Mutating a minibinder against a VTC domain-containing protein

The target, a VTC domain-containing protein from Gammaproteobacteria: MIQDYRFEIKIPIPLNRLEYMLSWLRLSPMGFRQHHPAQHVNSVYFDSYQMACFAENLSGISNRNKMRIRWYHDITNAGKAQLEFKLRRSGKGCKVIYPLQLNFDDPNISWSEHIKHCQSQLTLQALSEWDSQTYPILLGRYKRQYLISFCGRIRATLDSDMEVYDQRYWSKPNTTRSHKMGDYVLLELKCQDQHERLLSDLVSRCPLNPSRHSKYVNGVRHMIYV

The starting binder, 89 residues long: SRLSEAILEIAQIVVNLVVEMAAPDRPAEQSVAIEIAIDEELVRELRAEVERALRERGVDPMGVDVETTIEQDEDENFRLTVTVRKRPQ

Predicted structure:
């Protein structure tokens, strides 16, 4: 029997606990250190008009392949991006990634034109994965710091300065009007299946509690309920 | 099983890409990056299935080169990359 082999724990850190948690990570027996230079991450999440992926997450069901376009550094990047489909059949870890050139630096270009431009770069196979009833919902942006345990077996990321930009009612990409989600930092801890006990032991000593966290779902909730 | 279905789905994606890339009007060198769960055995099992499916479809006579690599990256333990390149005419 094939199991889901990827373990991922998410721990929201209130800003008033951040320095304590950073010290805990550095001084724990695992001894986390920087693994990769920090960078900004930008992601546009797509969903049906009725936001079926959002609704499925609320009910604990995952029946749709999830689609996003991700790029790094400046929000108006006129360069490399990635079209990502997270396959529902693979469980937690399987994505198909297609390279794109993205052109958000011209504020006069509509979403319709951006989508056409993106699609003109894709193979027929990639286009077949792009559901015609999928629309840009939310642009999420955050700064990601990358850490690794001293033994190399547990990876951590810290996502800070989180902002969400509503796309639902915008004919052009909204890169200007955001909702800040900056009252916390998200810690993510990841390991391979063979190290799950090590991760569990680390988390049992953590002074903060894990919780479910989806940047898309929490971003939509923030836009609707705040 | 869910893993077997995922492996077959991804292998079919690769086969479809190869068939498309073999078309006479396709540009040289396009690639698909497939990001897989962090277990090394999972990534290797996927690579084996991709190679099996390509062999079944007779990929070598289709005028493309297919390369699979397994790399460990800074964010994930393993990533299978499938590169499909159109051969010169």
């Amino acid at each position: 029997m094939i199991q889901d082999y990827r373990f991922e724990i998410k721990i929201p850190i209130p800003l008033n606990r951040l320095e304590y948690m950073l010290s805990w990570l550095r001084l724990s027996p695992m001894g986390f250190r920087q693994h990769h230079p920090a960078q900004h991450v930008n992601s546009v999440y797509f969903d049906s008009y009725q936001m079926a992926c959002f609704a499925e997450n609320l009910s604990g069901i995952s029946n749709r392949n999830k689609m996003r376009i991700r790029w790094y550094h400046d929000i108006t990047n006129a360069g490399k991006a990635q079209l990502e489909f997270k396959l529902r059949r693979s469980g937690k870890g399987c994505k198909v990634i297609y390279p794109l050139q993205l052109n958000f630096d011209d504020p006069n270009i509509s979403w319709s034109e951006h989508i056409k431009h993106c699609q003109s770069q894709l193979t027929l196979q990639a286009l077949s994965e792009w559901d015609s009833q999928t629309y840009p919902i939310l642009l999420g942006r955050y700064k990601r710091q990358y850490l690794i345990s001293f033994c190399g077996r547990i990876r951590a990321t810290l996502d800070s300065d989180m902002e969400v930009y509503d796309q639902r009612y915008w004919s052009k990409p909204n890169t200007t009007r955001s909702h800040k989600m900056g009252d916390y930092v998200l810690l993510e801890l990841k390991c391979q299946d063979q190290h799950e006990r090590l991760l569990s032991d680390l988390v049992s000593r953590c002074p903060l509690n894990p919780s479910r966290h989806s940047k898309y779902v929490n971003g939509v909730r923030h836009m609707i309920y705040v | 099983s869910r893993l077997s279905e995922a492996i077959l789905e991804i292998a079919q994606i690769v086969v479809n890409l190869v068939v498309e890339m073999a078309a006479p009007d396709r540009p040289a060198e396009q690639s698909v990056a497939i990001e897989i769960a962090i277990d090394e055995e999972l990534v290797r099992e996927l690579r084996a299935e991709v190679e099996r499916a390509l062999r079944e479809r007779g990929v070598d006579p289709m005028g493309v080169d297919v390369e699979t690599t397994i790399e460990q990256d800074e964010d994930e333990n393993f990533r299978l990359t499938v590169t499909v390149r159109k051969r010169p005419q």

The binder's first strand pairs through its backbone with the target strand carrying K95 and I97. Its first helix lies across target L87, R89, T123 and Q125, while its loops reach target H36, Y146, R155 and Q192.

All structures and mutational effects here come from computation, with no experimental measurement. Each variant is made from, and compared with, the template, meaning the best design so far.

1. Q: What does R79E do in the binder's third strand? A: Predicted affinity falls. R79 only grazes target I97, and the glutamate variant cannot be placed on the target reliably, so the contacts do not explain the loss. The template keeps R79.

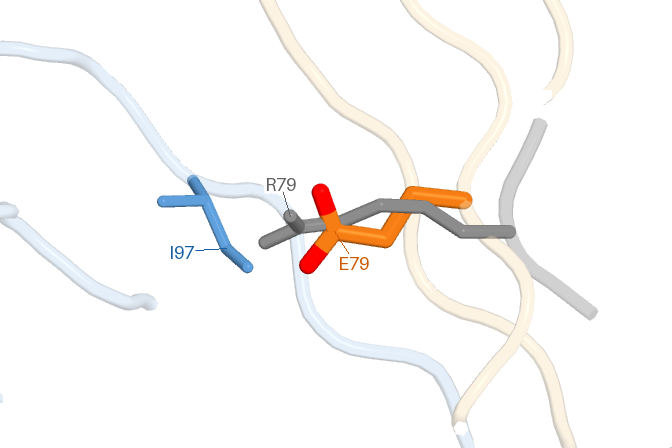
R79E beside target I97, with the old side chain in gray, the new one in orange and target residues in blue. Each close-up shows one of several predicted models, with close polar atoms joined by dashes; the description keeps to bonds found in a majority of the models.

2. Q: How does the uncharged R79Q fare at the same position? A: It is predicted to be deleterious, and R79 stays. Again the modelled complex is too uncertain to read. Both replacements remove a positive charge and shorten the side chain, so either property may matter.

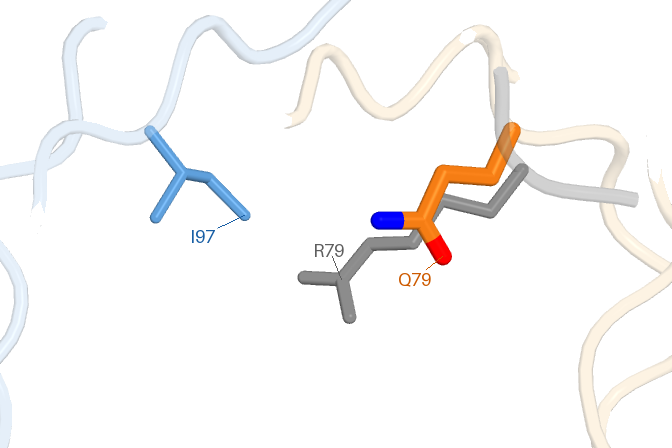
R79Q shown with target I97.

3. Q: What follows from E74P in a binder loop? A: Predicted affinity rises, and P74 enters the template. E74 rests against target H36 and makes backbone hydrogen bonds to target H35 and R155. Proline rests against both H36 and target Y146, while binder D75 gains a salt bridge to target R144 and a backbone hydrogen bond to target K190. The rigid ring may hold the loop in a suitable shape.

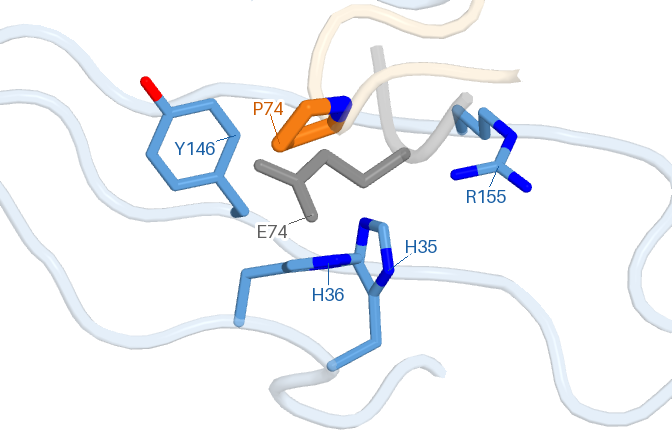
E74P among target H35, H36, Y146 and R155.

4. Q: What is the effect of I13M in the binder's first helix? A: It is predicted to boost binding greatly and is carried forward. Isoleucine touches target Q125; methionine also reaches target L87 and V96. The binder shifts, and its N16 loses a hydrogen bond to Q125. A longer, flexible side chain probably fits this hydrophobic patch better than a branched one.

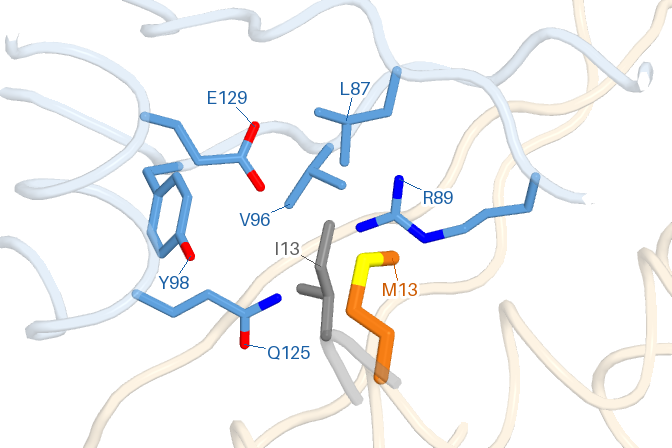
I13M with nearby target residues, including L87, V96 and Q125.

5. Q: What happens with Q30F in the binder's first strand and I38K in the following loop? A: The variant is expected to be a weaker binder and is set aside. Q30 skims target Q121, whereas F30 lies against target Y98 and T123. K38 trades isoleucine's packing against target R6, C191 and Q192 for a salt bridge to target E8. The lost packing may outweigh the gains, but neither mutation is tested alone.

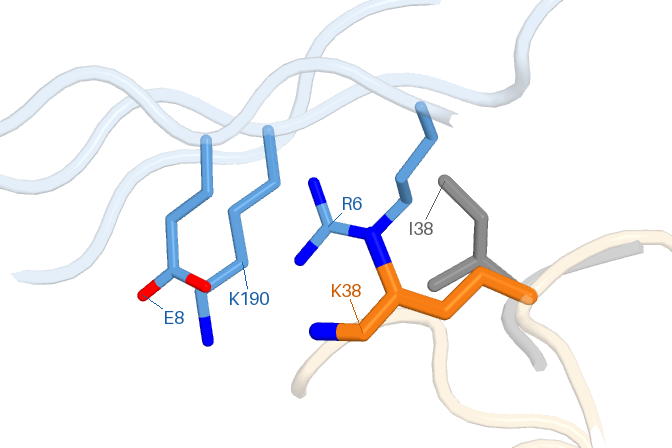
I38K near target R6, E8 and K190, with the old binder laid onto the new pose.

6. Q: How does A37D, in that same loop, compare? A: It is predicted to be neutral, so A37 remains. Alanine has only marginal contact with target K92. Aspartate forms a salt bridge with target R6, but binder I36 loses its backbone hydrogen bond to K92, which may cancel the gain.

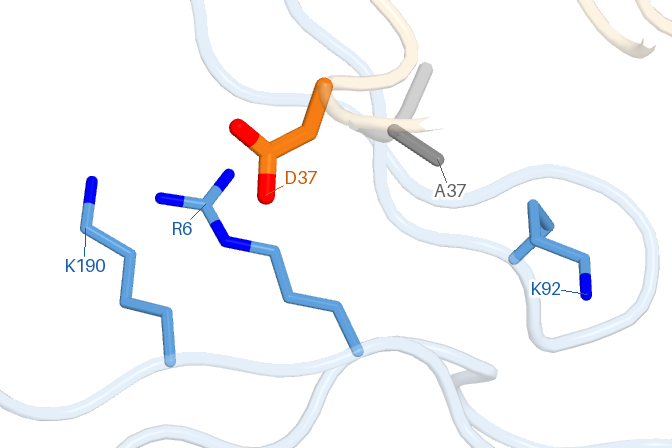
A37D alongside target R6, K92 and K190.

7. Q: What does I36T do in the binder's first strand? A: It is predicted to diminish binding, and I36 is retained. Isoleucine packs against target C94 while its backbone bonds to target K92; threonine makes no lasting contact. Both are beta-branched, so the loss probably reflects threonine's smaller size or its polarity.

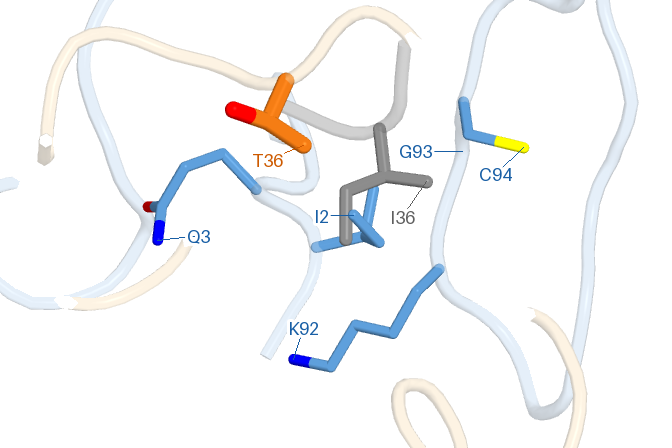
I36T with target residues including K92, G93 and C94.

8. Q: What about V32L, earlier in that strand? A: Predicted affinity falls sharply, so V32 stays. Both side chains sit against target Y98, although the variant loses contacts from binder L3 to target Y5 and from binder I36 to target K92. These changes hardly explain so large a drop. Valine's compact shape and preference for strands may be important here.

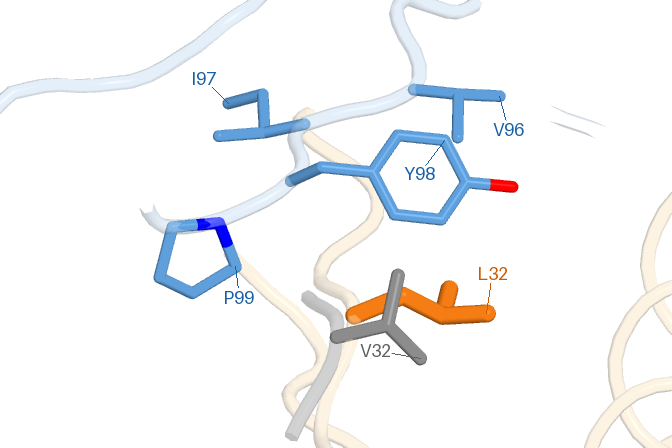
V32L beside target V96, I97, Y98 and P99.

9. Q: What comes of combining L17S in the binder's first helix with D75S and E76G, where a loop enters its third strand? A: The set is predicted to be beneficial, and all three join the template. L17 leans on target T123 and Q125, whereas S17 hydrogen-bonds to target Y98 and T123. S75 gives up aspartate's salt bridges to target R70 and R144 and hydrogen-bonds to target K190. E76 has no stable contact, and G76 merely brushes target R155. The binder also shifts, restoring the bond from its N16 to Q125. Serine plausibly suits the hydroxyls of Y98 and T123, but no single mutation can take the credit.

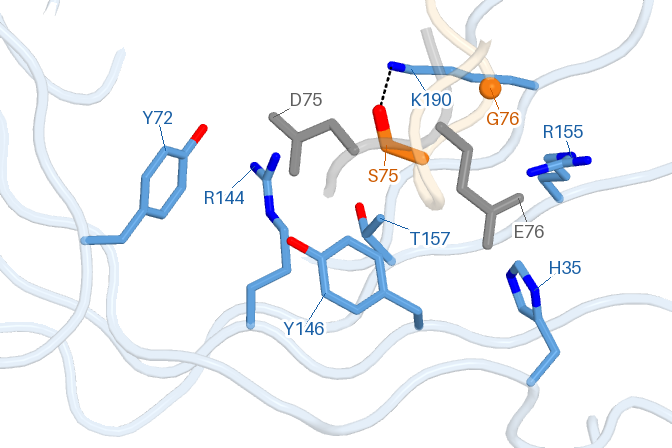
D75S and E76G amid target residues including R144, Y146, R155 and K190.

10. Q: How do E9T and M13S in the binder's first helix fare with D73W in its second strand? A: Predicted affinity is about level, and the template stands. T9 loses the salt bridge to target R89. S13 gives up methionine's contact with target L87 but hydrogen-bonds to target Q125 and E129, perhaps in compensation. W73 keeps the backbone bond that D73 makes to target R155.

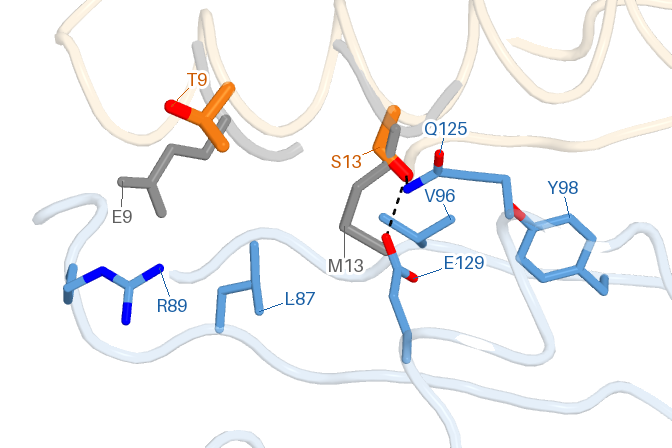
M13S and E9T with target residues including L87, R89, Q125 and E129.

11. Q: What does S17N change in the binder's first helix? A: The variant is expected to bind about as well, and S17 is kept. Asparagine preserves the hydrogen bonds to target Y98 and T123, with some rearrangement of nearby packing. Either small polar residue appears able to serve these partners.

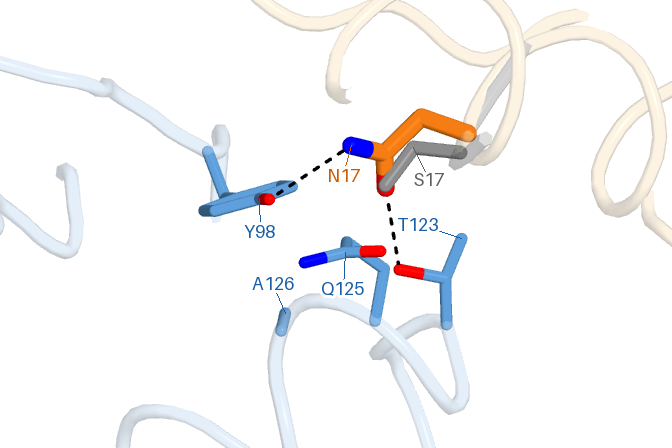
S17N next to target Y98, T123, Q125 and A126.

12. Q: What results from I10G in the binder's first helix plus the loop mutation I38E? A: This variant is expected to be a stronger binder and becomes the template. Glycine keeps only a trace of I10's contact with target C94 and V96, while binder S4 and E5 gain contacts with target K92 and R89, respectively. I38 lies against target K190, C191 and Q192; E38 hydrogen-bonds to Q192 and forms a salt bridge with target R155. Charge pairing may help, as may a resettled helix, but the effects are not separated.

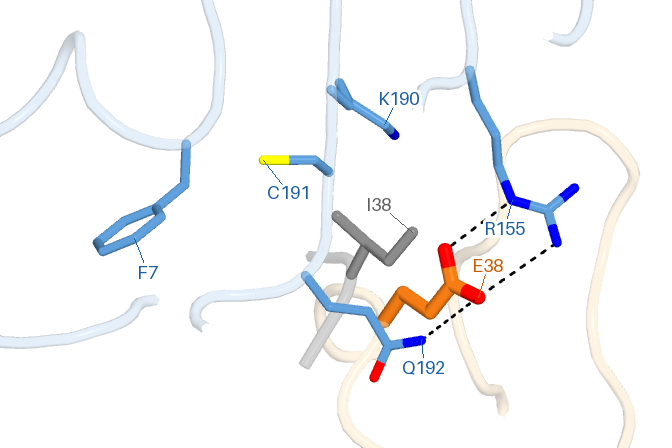
I38E among target F7, R155, K190, C191 and Q192.

13. Q: What if the binder's loops revert through E38I and S75D, with D73L in its second strand? A: The combination is predicted to be neutral and is not adopted. I38 exchanges the salt bridge to target R155 for its earlier packing. L73 gains a backbone bond to R155, which D73 now lacks. D75 replaces serine's backbone bond to target K190 with a salt bridge and touches target Y146. These trades may balance, so E38 does not look essential.

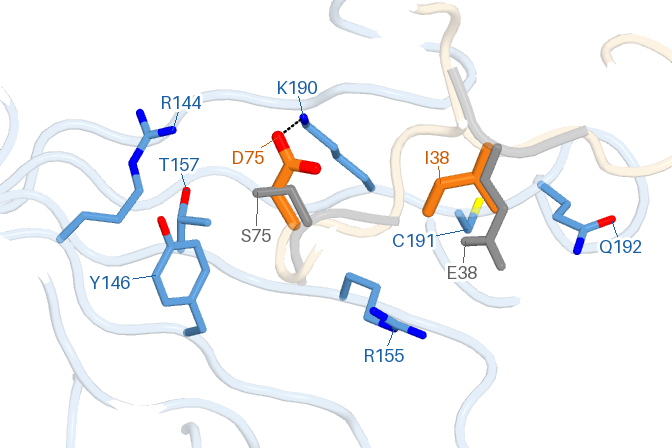
E38I and S75D with target residues including Y146, R155, K190 and Q192.

14. Q: How does I34V fare in the binder's first strand? A: Predicted affinity barely moves, leaving I34 in place. Both residues contact target C94, which suggests that isoleucine's extra carbon adds little.

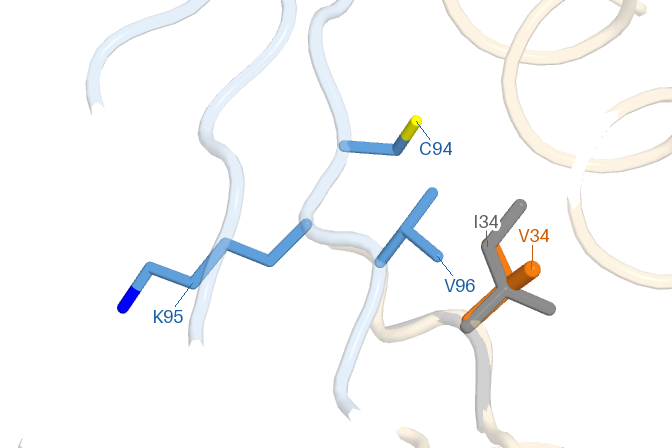
I34V beside target C94, K95 and V96.

15. Q: What is the effect of the binder loop mutation S75W? A: It is predicted to leave binding about the same, and S75 stays. Tryptophan retains the backbone bond to target K190 and spreads over target R155, A156, T157, E188 and K190, while binder D39 loses a salt bridge to target K92. Covering such a polar surface may cost as much in displaced water as it returns in packing.

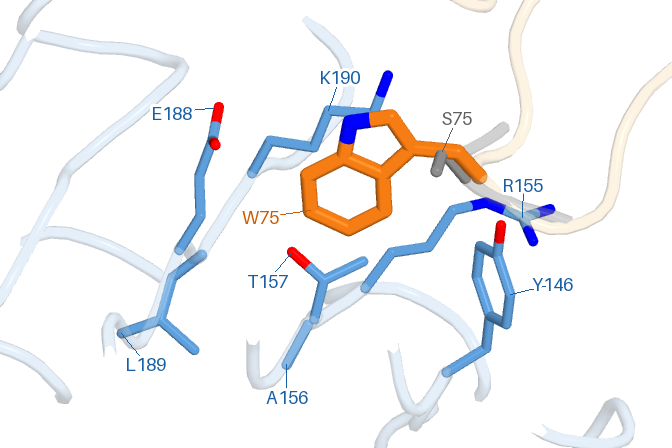
S75W with target residues including R155, A156, T157, E188 and K190.

The best design overall is variant 12, carrying I10G, I13M, L17S, I38E, E74P, D75S and E76G. It is predicted to bind far more strongly than the starting binder.

Its sequence: SRLSEAILEGAQMVVNSVVEMAAPDRPAEQSVAIEIAEDEELVRELRAEVERALRERGVDPMGVDVETTIEQDPSGNFRLTVTVRKRPQ

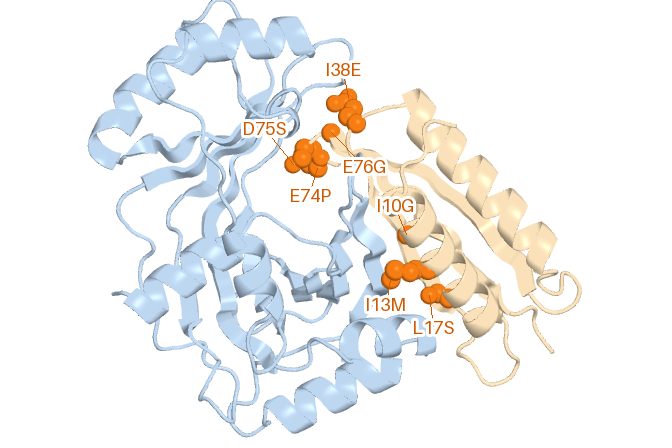
The whole final complex, with the target in pale blue, the binder in pale orange and side chains that differ from the start as orange spheres.

What does this target want from a binder? The predictions favor a strand paired with target K95 and I97, bearing beta-branched hydrophobic residues: valine at binder position 32, isoleucine or valine at 34, and isoleucine at 36. On the binder's helix, they favor methionine over isoleucine at 13, reaching target L87 and V96, although serine is tolerated in one combination. Serine or asparagine at 17 suits target Y98 and T123. Elsewhere in the binder they favor proline at 74 and arginine at 79, while 75 accepts varied side chains and 38 takes glutamate or isoleucine, depending on the accompanying mutations.

The predictions argue against V32L above all, and also against I36T, R79E, R79Q and the pairing of Q30F with I38K. An added salt bridge or a bulkier side chain does not by itself ensure higher predicted affinity.